# Mutating a nanobody against hydroxyisourate hydrolase

The target is hydroxyisourate hydrolase from Actinomycetes, an enzyme of uric acid breakdown. The site combines several strands with neighboring loops, and the binder is a 113-residue nanobody. All structures and outcomes here come from computational prediction, not from experiments.

Target sequence: MTVSAHVLDGVRGGPVAGVGVRLDRLRGDGTWHRITEGTTDRNGRFGCFESGGLSTGTYRWVFAAGDFFARQNVSSFHPEVPVVFAVEDSSQKYHVPLLLSPFSYTTYRGY

Starting nanobody: QVQLQESGGGLVQAGGSLRLSCAASGNISNDPYLGWYRQAPGKEREFVAAIILRVMLFYADSVKGRFTISRDNAKNTVYLQMNSLKPEDTAVYYCASGHGDYWGQGTQVTVSS

Residues are numbered sequentially along each chain, not by an antibody scheme. Each step mutates the baseline, the best design so far.

## Step 1: F to W at position 58

Binder F58, in CDR2, rests against target V11, R12 and G13. With tryptophan, predicted binding is weaker, and the complex cannot be placed reliably. The larger ring may not fit against this loop.

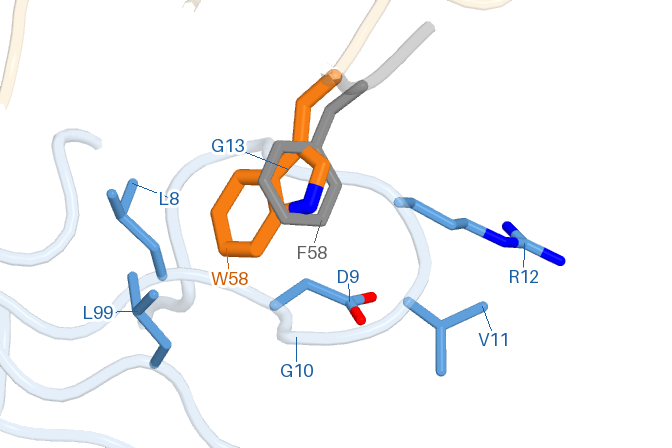
F to W at position 58 near target V11, R12 and G13, with the old side chain gray, the new one orange and target residues blue. Dashes in these pictures mark polar contacts in a single prediction; a bond that most other predictions lack is treated as absent in the text.

## Step 2: I to Y at position 52

Binder I52, also in CDR2, contacts target L99 and Y108. The modelled interaction gets weaker with tyrosine, and no dependable pose emerges. A long aromatic side chain probably crowds a space suited to a compact hydrophobic one.

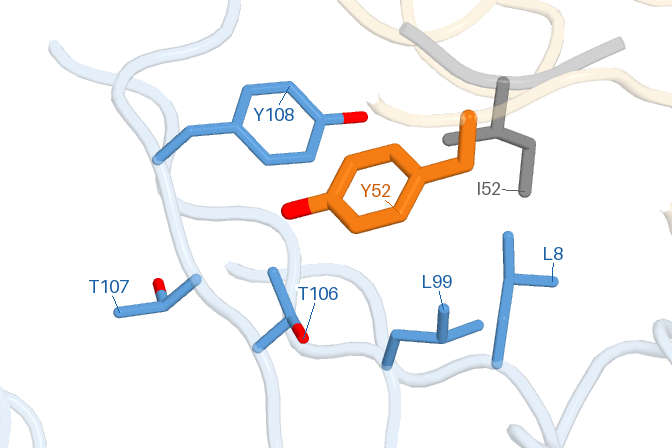
I to Y at position 52, with target L8, L99 and Y108.

## Step 3: L to I at position 53

In CDR2, binder L53 lies against target Y108. Isoleucine is expected to reduce affinity, and it leaves the binding geometry uncertain. The two residues are equal in size, so the position of the branch may matter.

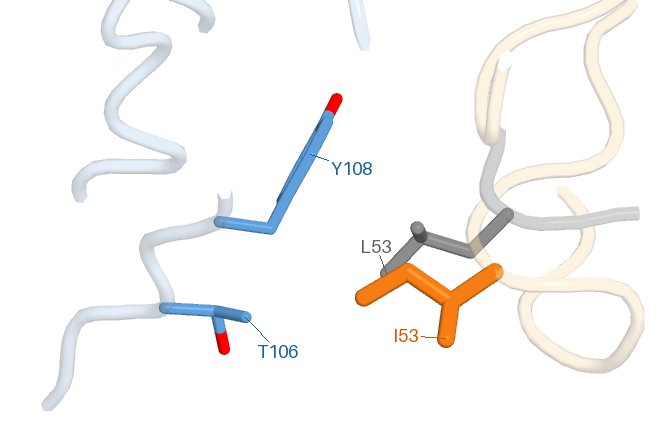
L to I at position 53, with target T106 and Y108.

## Step 4: H to W at position 99

Binder H99, in CDR3, hydrogen-bonds to target H6 and Y108 and contacts H95 and P97. It also makes a backbone hydrogen bond with target R45. Tryptophan weakens predicted binding and yields no trustworthy pose. It is likely too bulky to reproduce this polar network.

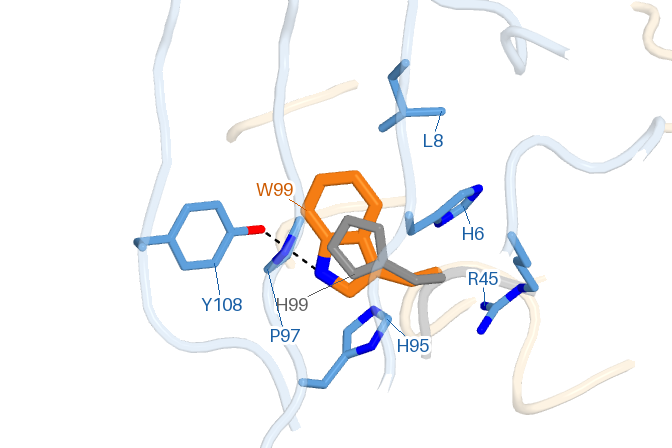
H to W at position 99, among target H6, H95, P97 and Y108.

## Step 5: Y to N at position 59

Binder Y59, in CDR2, only grazes target R12. With asparagine the modelled interaction gets stronger, and the mutation enters the baseline. N59 is just as marginal a contact, but binder P32 and H99 both gain contact with target G110. The benefit may be indirect, through a shift in how the nanobody sits.

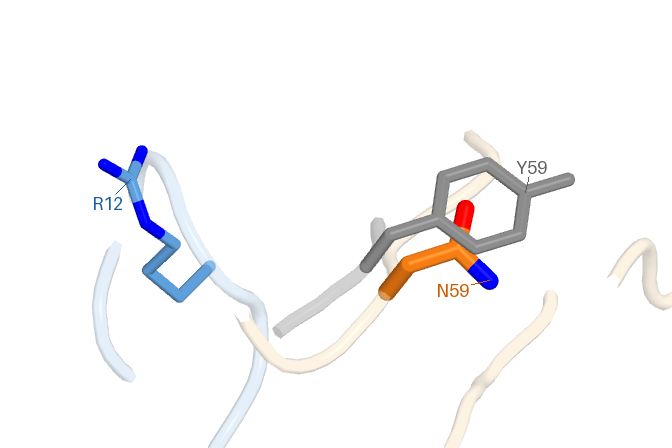
Y to N at position 59, beside target R12.

## Step 6: G to S at position 98

Binder G98, in CDR3, makes only faint contact with target R45. Serine is expected to enhance affinity and is carried forward. S98 has no consistent target partner, so contacts do not explain the gain. Replacing a flexible glycine might steady the loop.

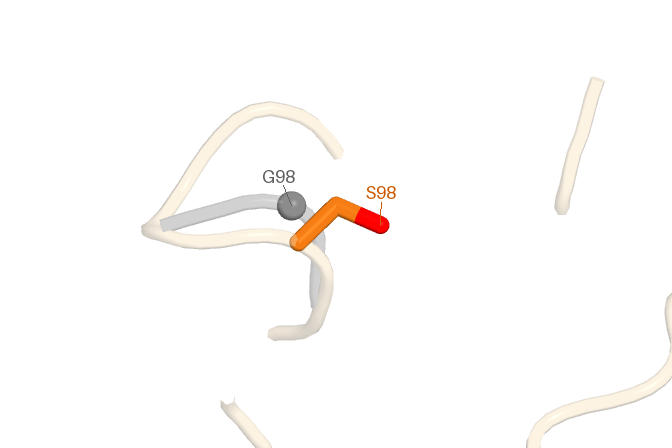
G to S at position 98, with no target residue close enough to draw.

## Step 7: L to K at position 53

Binder L53 still rests on target Y108. Predicted binding is much weaker with lysine, and the pose is unresolved. A flexible, charged side chain seems a poor substitute here. Taken with the isoleucine result, this suggests that both leucine's shape and its nonpolar character count.

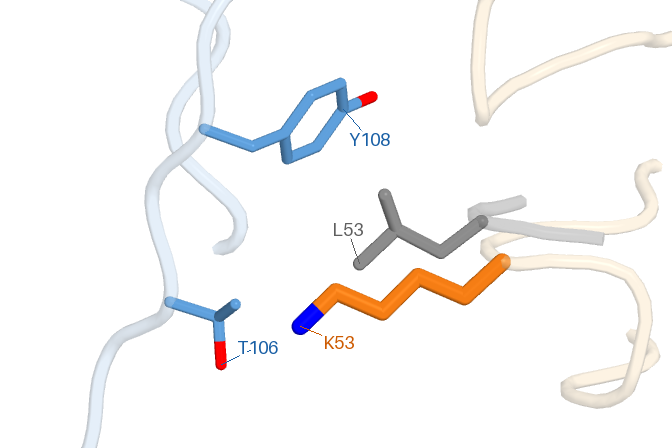
L to K at position 53, with target T106 and Y108.

## Step 8: Y to W at position 33

Binder Y33, in CDR1, sits against target L8. Tryptophan makes the modelled interaction weaker. W33 only brushes target L8 and Y108. Binder F58 gains contact with target L99, while binder D101 loses a salt bridge it makes with target K93 in the baseline. The wider ring seems to shift the interface without fitting snugly itself.

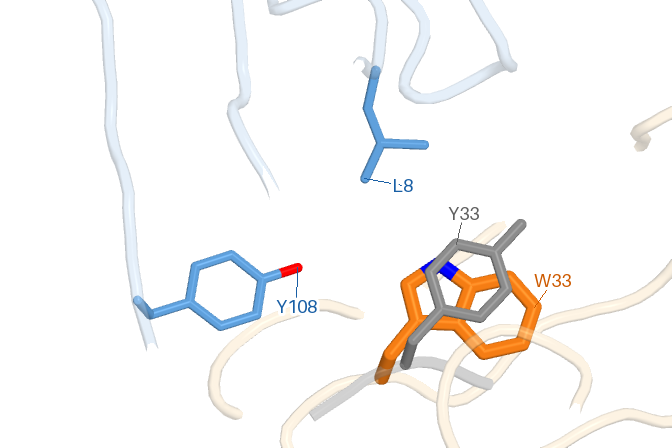
Y to W at position 33, with target L8 and Y108.

## Step 9: G to L at position 100

Binder G100, in CDR3, lies at the edge of contact with target R45. Leucine gives stronger predicted binding and joins the baseline. L100 reaches target H6 and N43, although binder P32 and I52 lose contact with target Y108. The new side chain probably buries surface that glycine leaves uncovered, outweighing those losses.

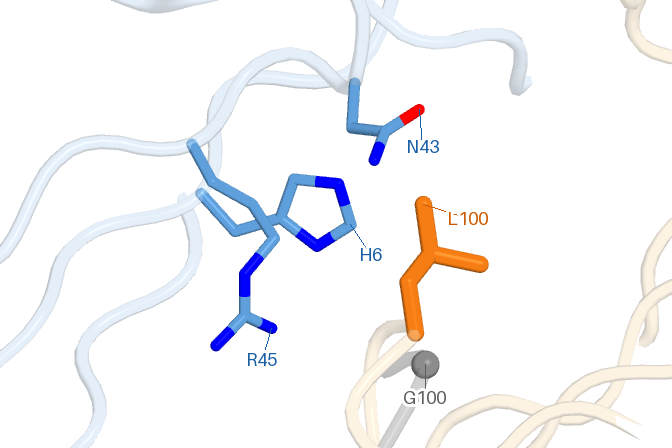
G to L at position 100, with target H6, N43 and R45.

## Step 10: I to T at position 52

Binder I52 now contacts only target L99. Threonine is expected to reduce affinity sharply, and no reliable arrangement is found. It keeps the branching but is smaller and polar. With tyrosine also disfavored, the position appears to need a medium-sized hydrophobic side chain.

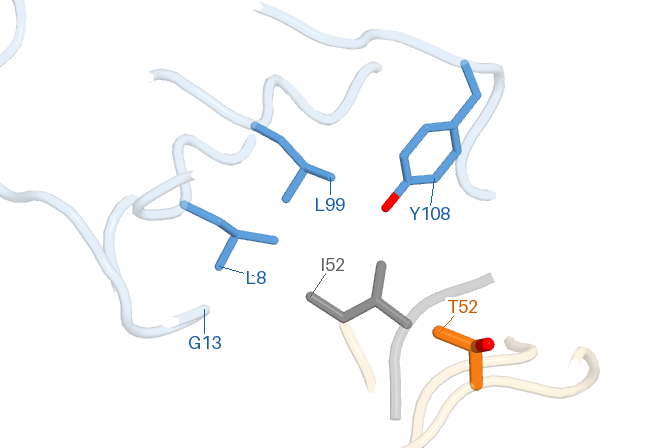
I to T at position 52, with the variant laid onto the earlier design's pose near target L8, L99 and Y108.

## Step 11: P to N at position 32

Binder P32, in CDR1, touches target G110. Predicted binding is about the same with asparagine, so the baseline keeps proline. N32 contacts target Y108 and hydrogen-bonds to the backbone of target R109 and Y111. Those bonds may merely offset the cost of shedding water and losing proline's rigidity.

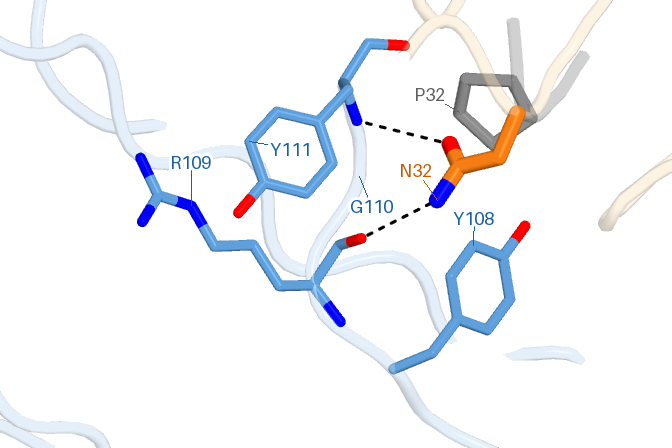
P to N at position 32, alongside target Y108, R109, G110 and Y111.

## Step 12: L to T at position 100

Binder L100 lies against target H6 and N43. The modelled interaction gets far weaker with threonine, and the nanobody has no well-defined placement. Lost hydrophobic reach may be only part of the cause, since the glycine designs do adopt a pose. A polar group branching close to the backbone might also disturb CDR3.

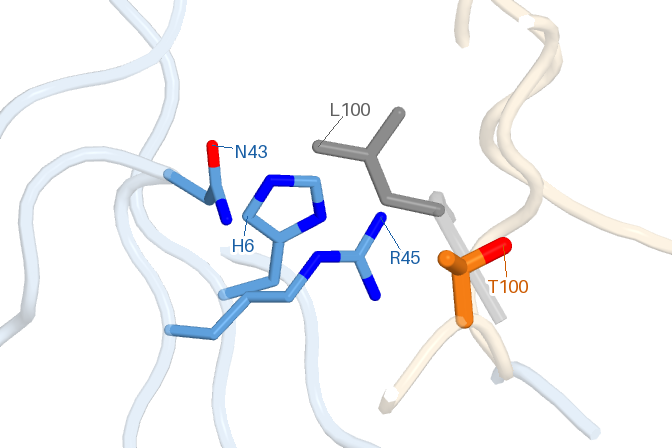
L to T at position 100, with target H6, N43 and R45.

## Step 13: H to S at position 99

Binder H99 holds its hydrogen bonds and touches target H6, H95, P97, Y108 and G110. Serine is expected to reduce affinity greatly. At this position only the backbone hydrogen bond with target R45 survives. Elsewhere, binder D31 gains target Y111, binder I52 regains target Y108, and binder P32 trades target G110 for Y108. These scattered contacts apparently cannot replace a ring that both fills the space and forms hydrogen bonds.

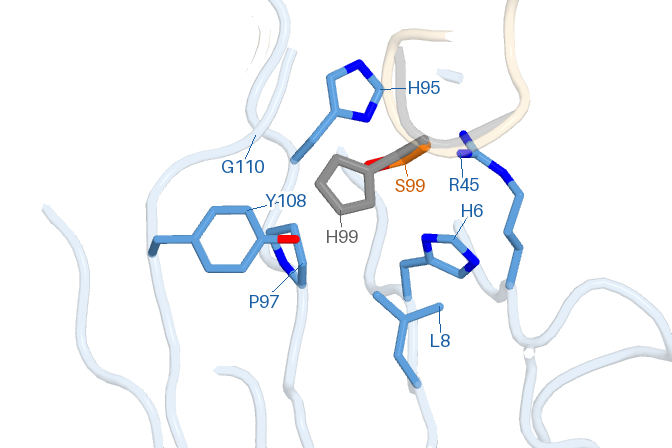
H to S at position 99, among target H6, R45, H95, P97 and Y108.

## Step 14: L to V at position 100

Valine shortens the side chain with which binder L100 meets target H6 and N43. Predicted binding is weaker. V100 only skims target H6 and R45, while binder P32 and I52 pick up target Y111 and Y108, respectively. Valine likely lacks leucine's reach, and its milder penalty relative to threonine fits a preference for nonpolar side chains.

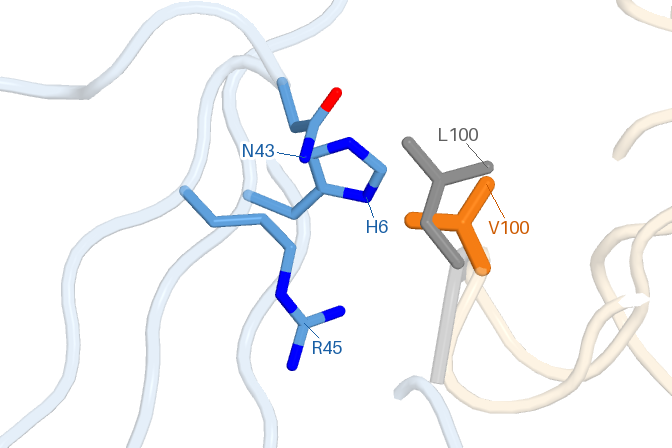
L to V at position 100, with target H6, N43 and R45.

## Step 15: D to Q at position 101

Binder D101, in CDR3, forms a salt bridge with target R45. Glutamine leaves the modelled interaction essentially unchanged, and aspartate stays. Q101 gives up the salt bridge and leans on target Y111. Either the new contact compensates or the charge pair contributes little.

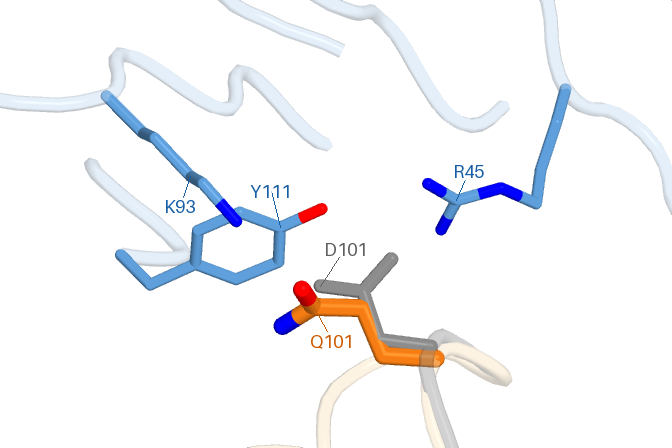
D to Q at position 101, with target R45, K93 and Y111.

## Step 16: H to Y at position 99

Tyrosine offers a different polar ring in place of binder H99, which hydrogen-bonds to target H6 and Y108 and nestles against H95, P97 and G110. Predicted binding becomes much weaker, with no credible pose. Since tryptophan and serine also fare worse, histidine's particular size and nitrogen placement seem to be what suit this spot.

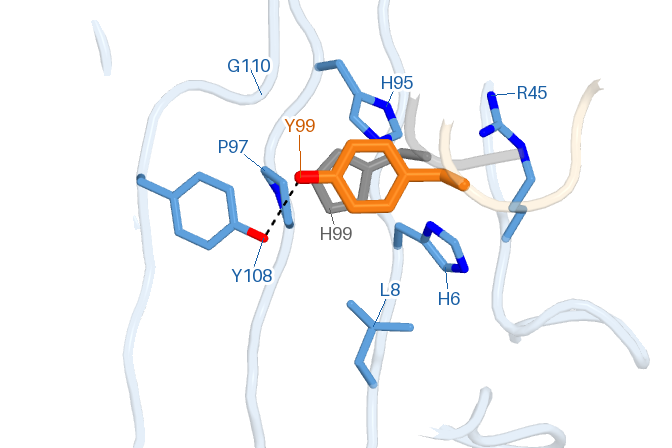
H to Y at position 99, among target H6, H95, P97 and Y108.

## Step 17: F to R at position 58

Binder F58 covers target V11, R12 and G13. Arginine is expected to reduce affinity substantially, and the docking becomes uncertain. It removes a flat hydrophobic face and may put a positive charge near target R12. Neither replacement tried seems to match this loop as phenylalanine does.

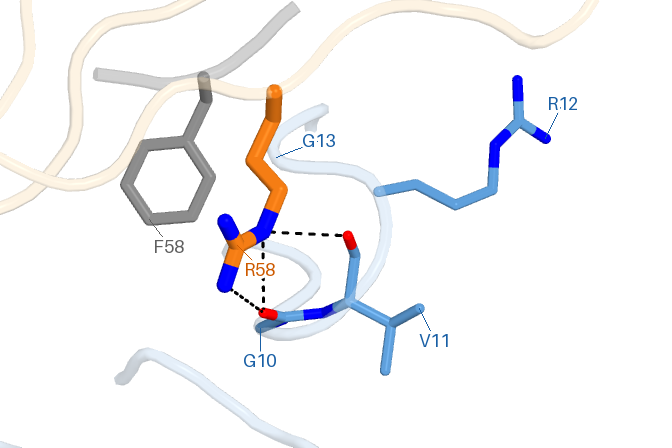
F to R at position 58, with target G10, V11, R12 and G13.

## The final design

The best design carries three mutations: Y to N at position 59, G to S at position 98 and G to L at position 100. Its predicted binding is much stronger than that of the starting nanobody, and its interface is modelled with confidence.

Final nanobody: QVQLQESGGGLVQAGGSLRLSCAASGNISNDPYLGWYRQAPGKEREFVAAIILRVMLFNADSVKGRFTISRDNAKNTVYLQMNSLKPEDTAVYYCASSHLDYWGQGTQVTVSS

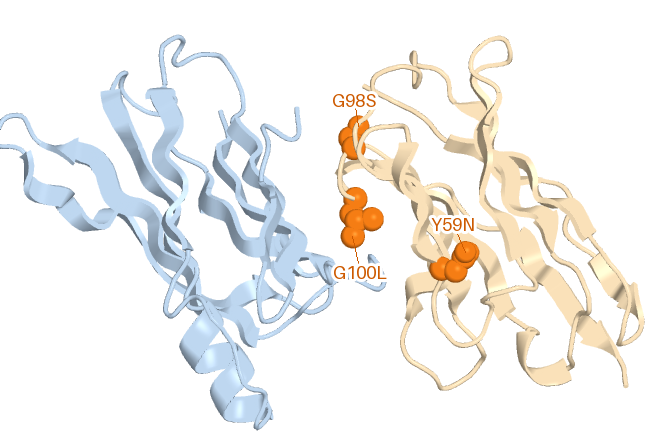
The whole final complex, with the target pale blue, the binder pale orange and the side chains that differ from the start as orange spheres.

## What this target wants from a binder

The predictions favor histidine at binder position 99, hydrogen-bonded to target H6 and Y108 and seated against H95 and P97. Beside it they favor leucine at 100, long enough to reach target H6 and N43. Asparagine at 59 and serine at 98 also improve predicted binding, apparently indirectly.

Around this center, the predictions favor closely fitted hydrophobic and aromatic side chains: binder Y33 on target L8, I52 on target L99, L53 on target Y108 and F58 on target V11 to G13. Binder positions 32 and 101 are more forgiving, each accepting the one substitution tried.

Several other contacts in the final model are untested by mutation. Binder F47 covers target G13 to P15, Y37 meets target P15, and M56 meets target L99. Binder E44 and D61 form salt bridges with target R42 and R12, respectively.

The predictions argue against larger rings at binder positions 33, 52, 58 and 99, positive charges at 53 and 58, and small polar residues at 52, 99 and 100. Even isoleucine at 53 or valine at 100 is expected to cost affinity, so a binder should match side-chain shape as well as chemistry.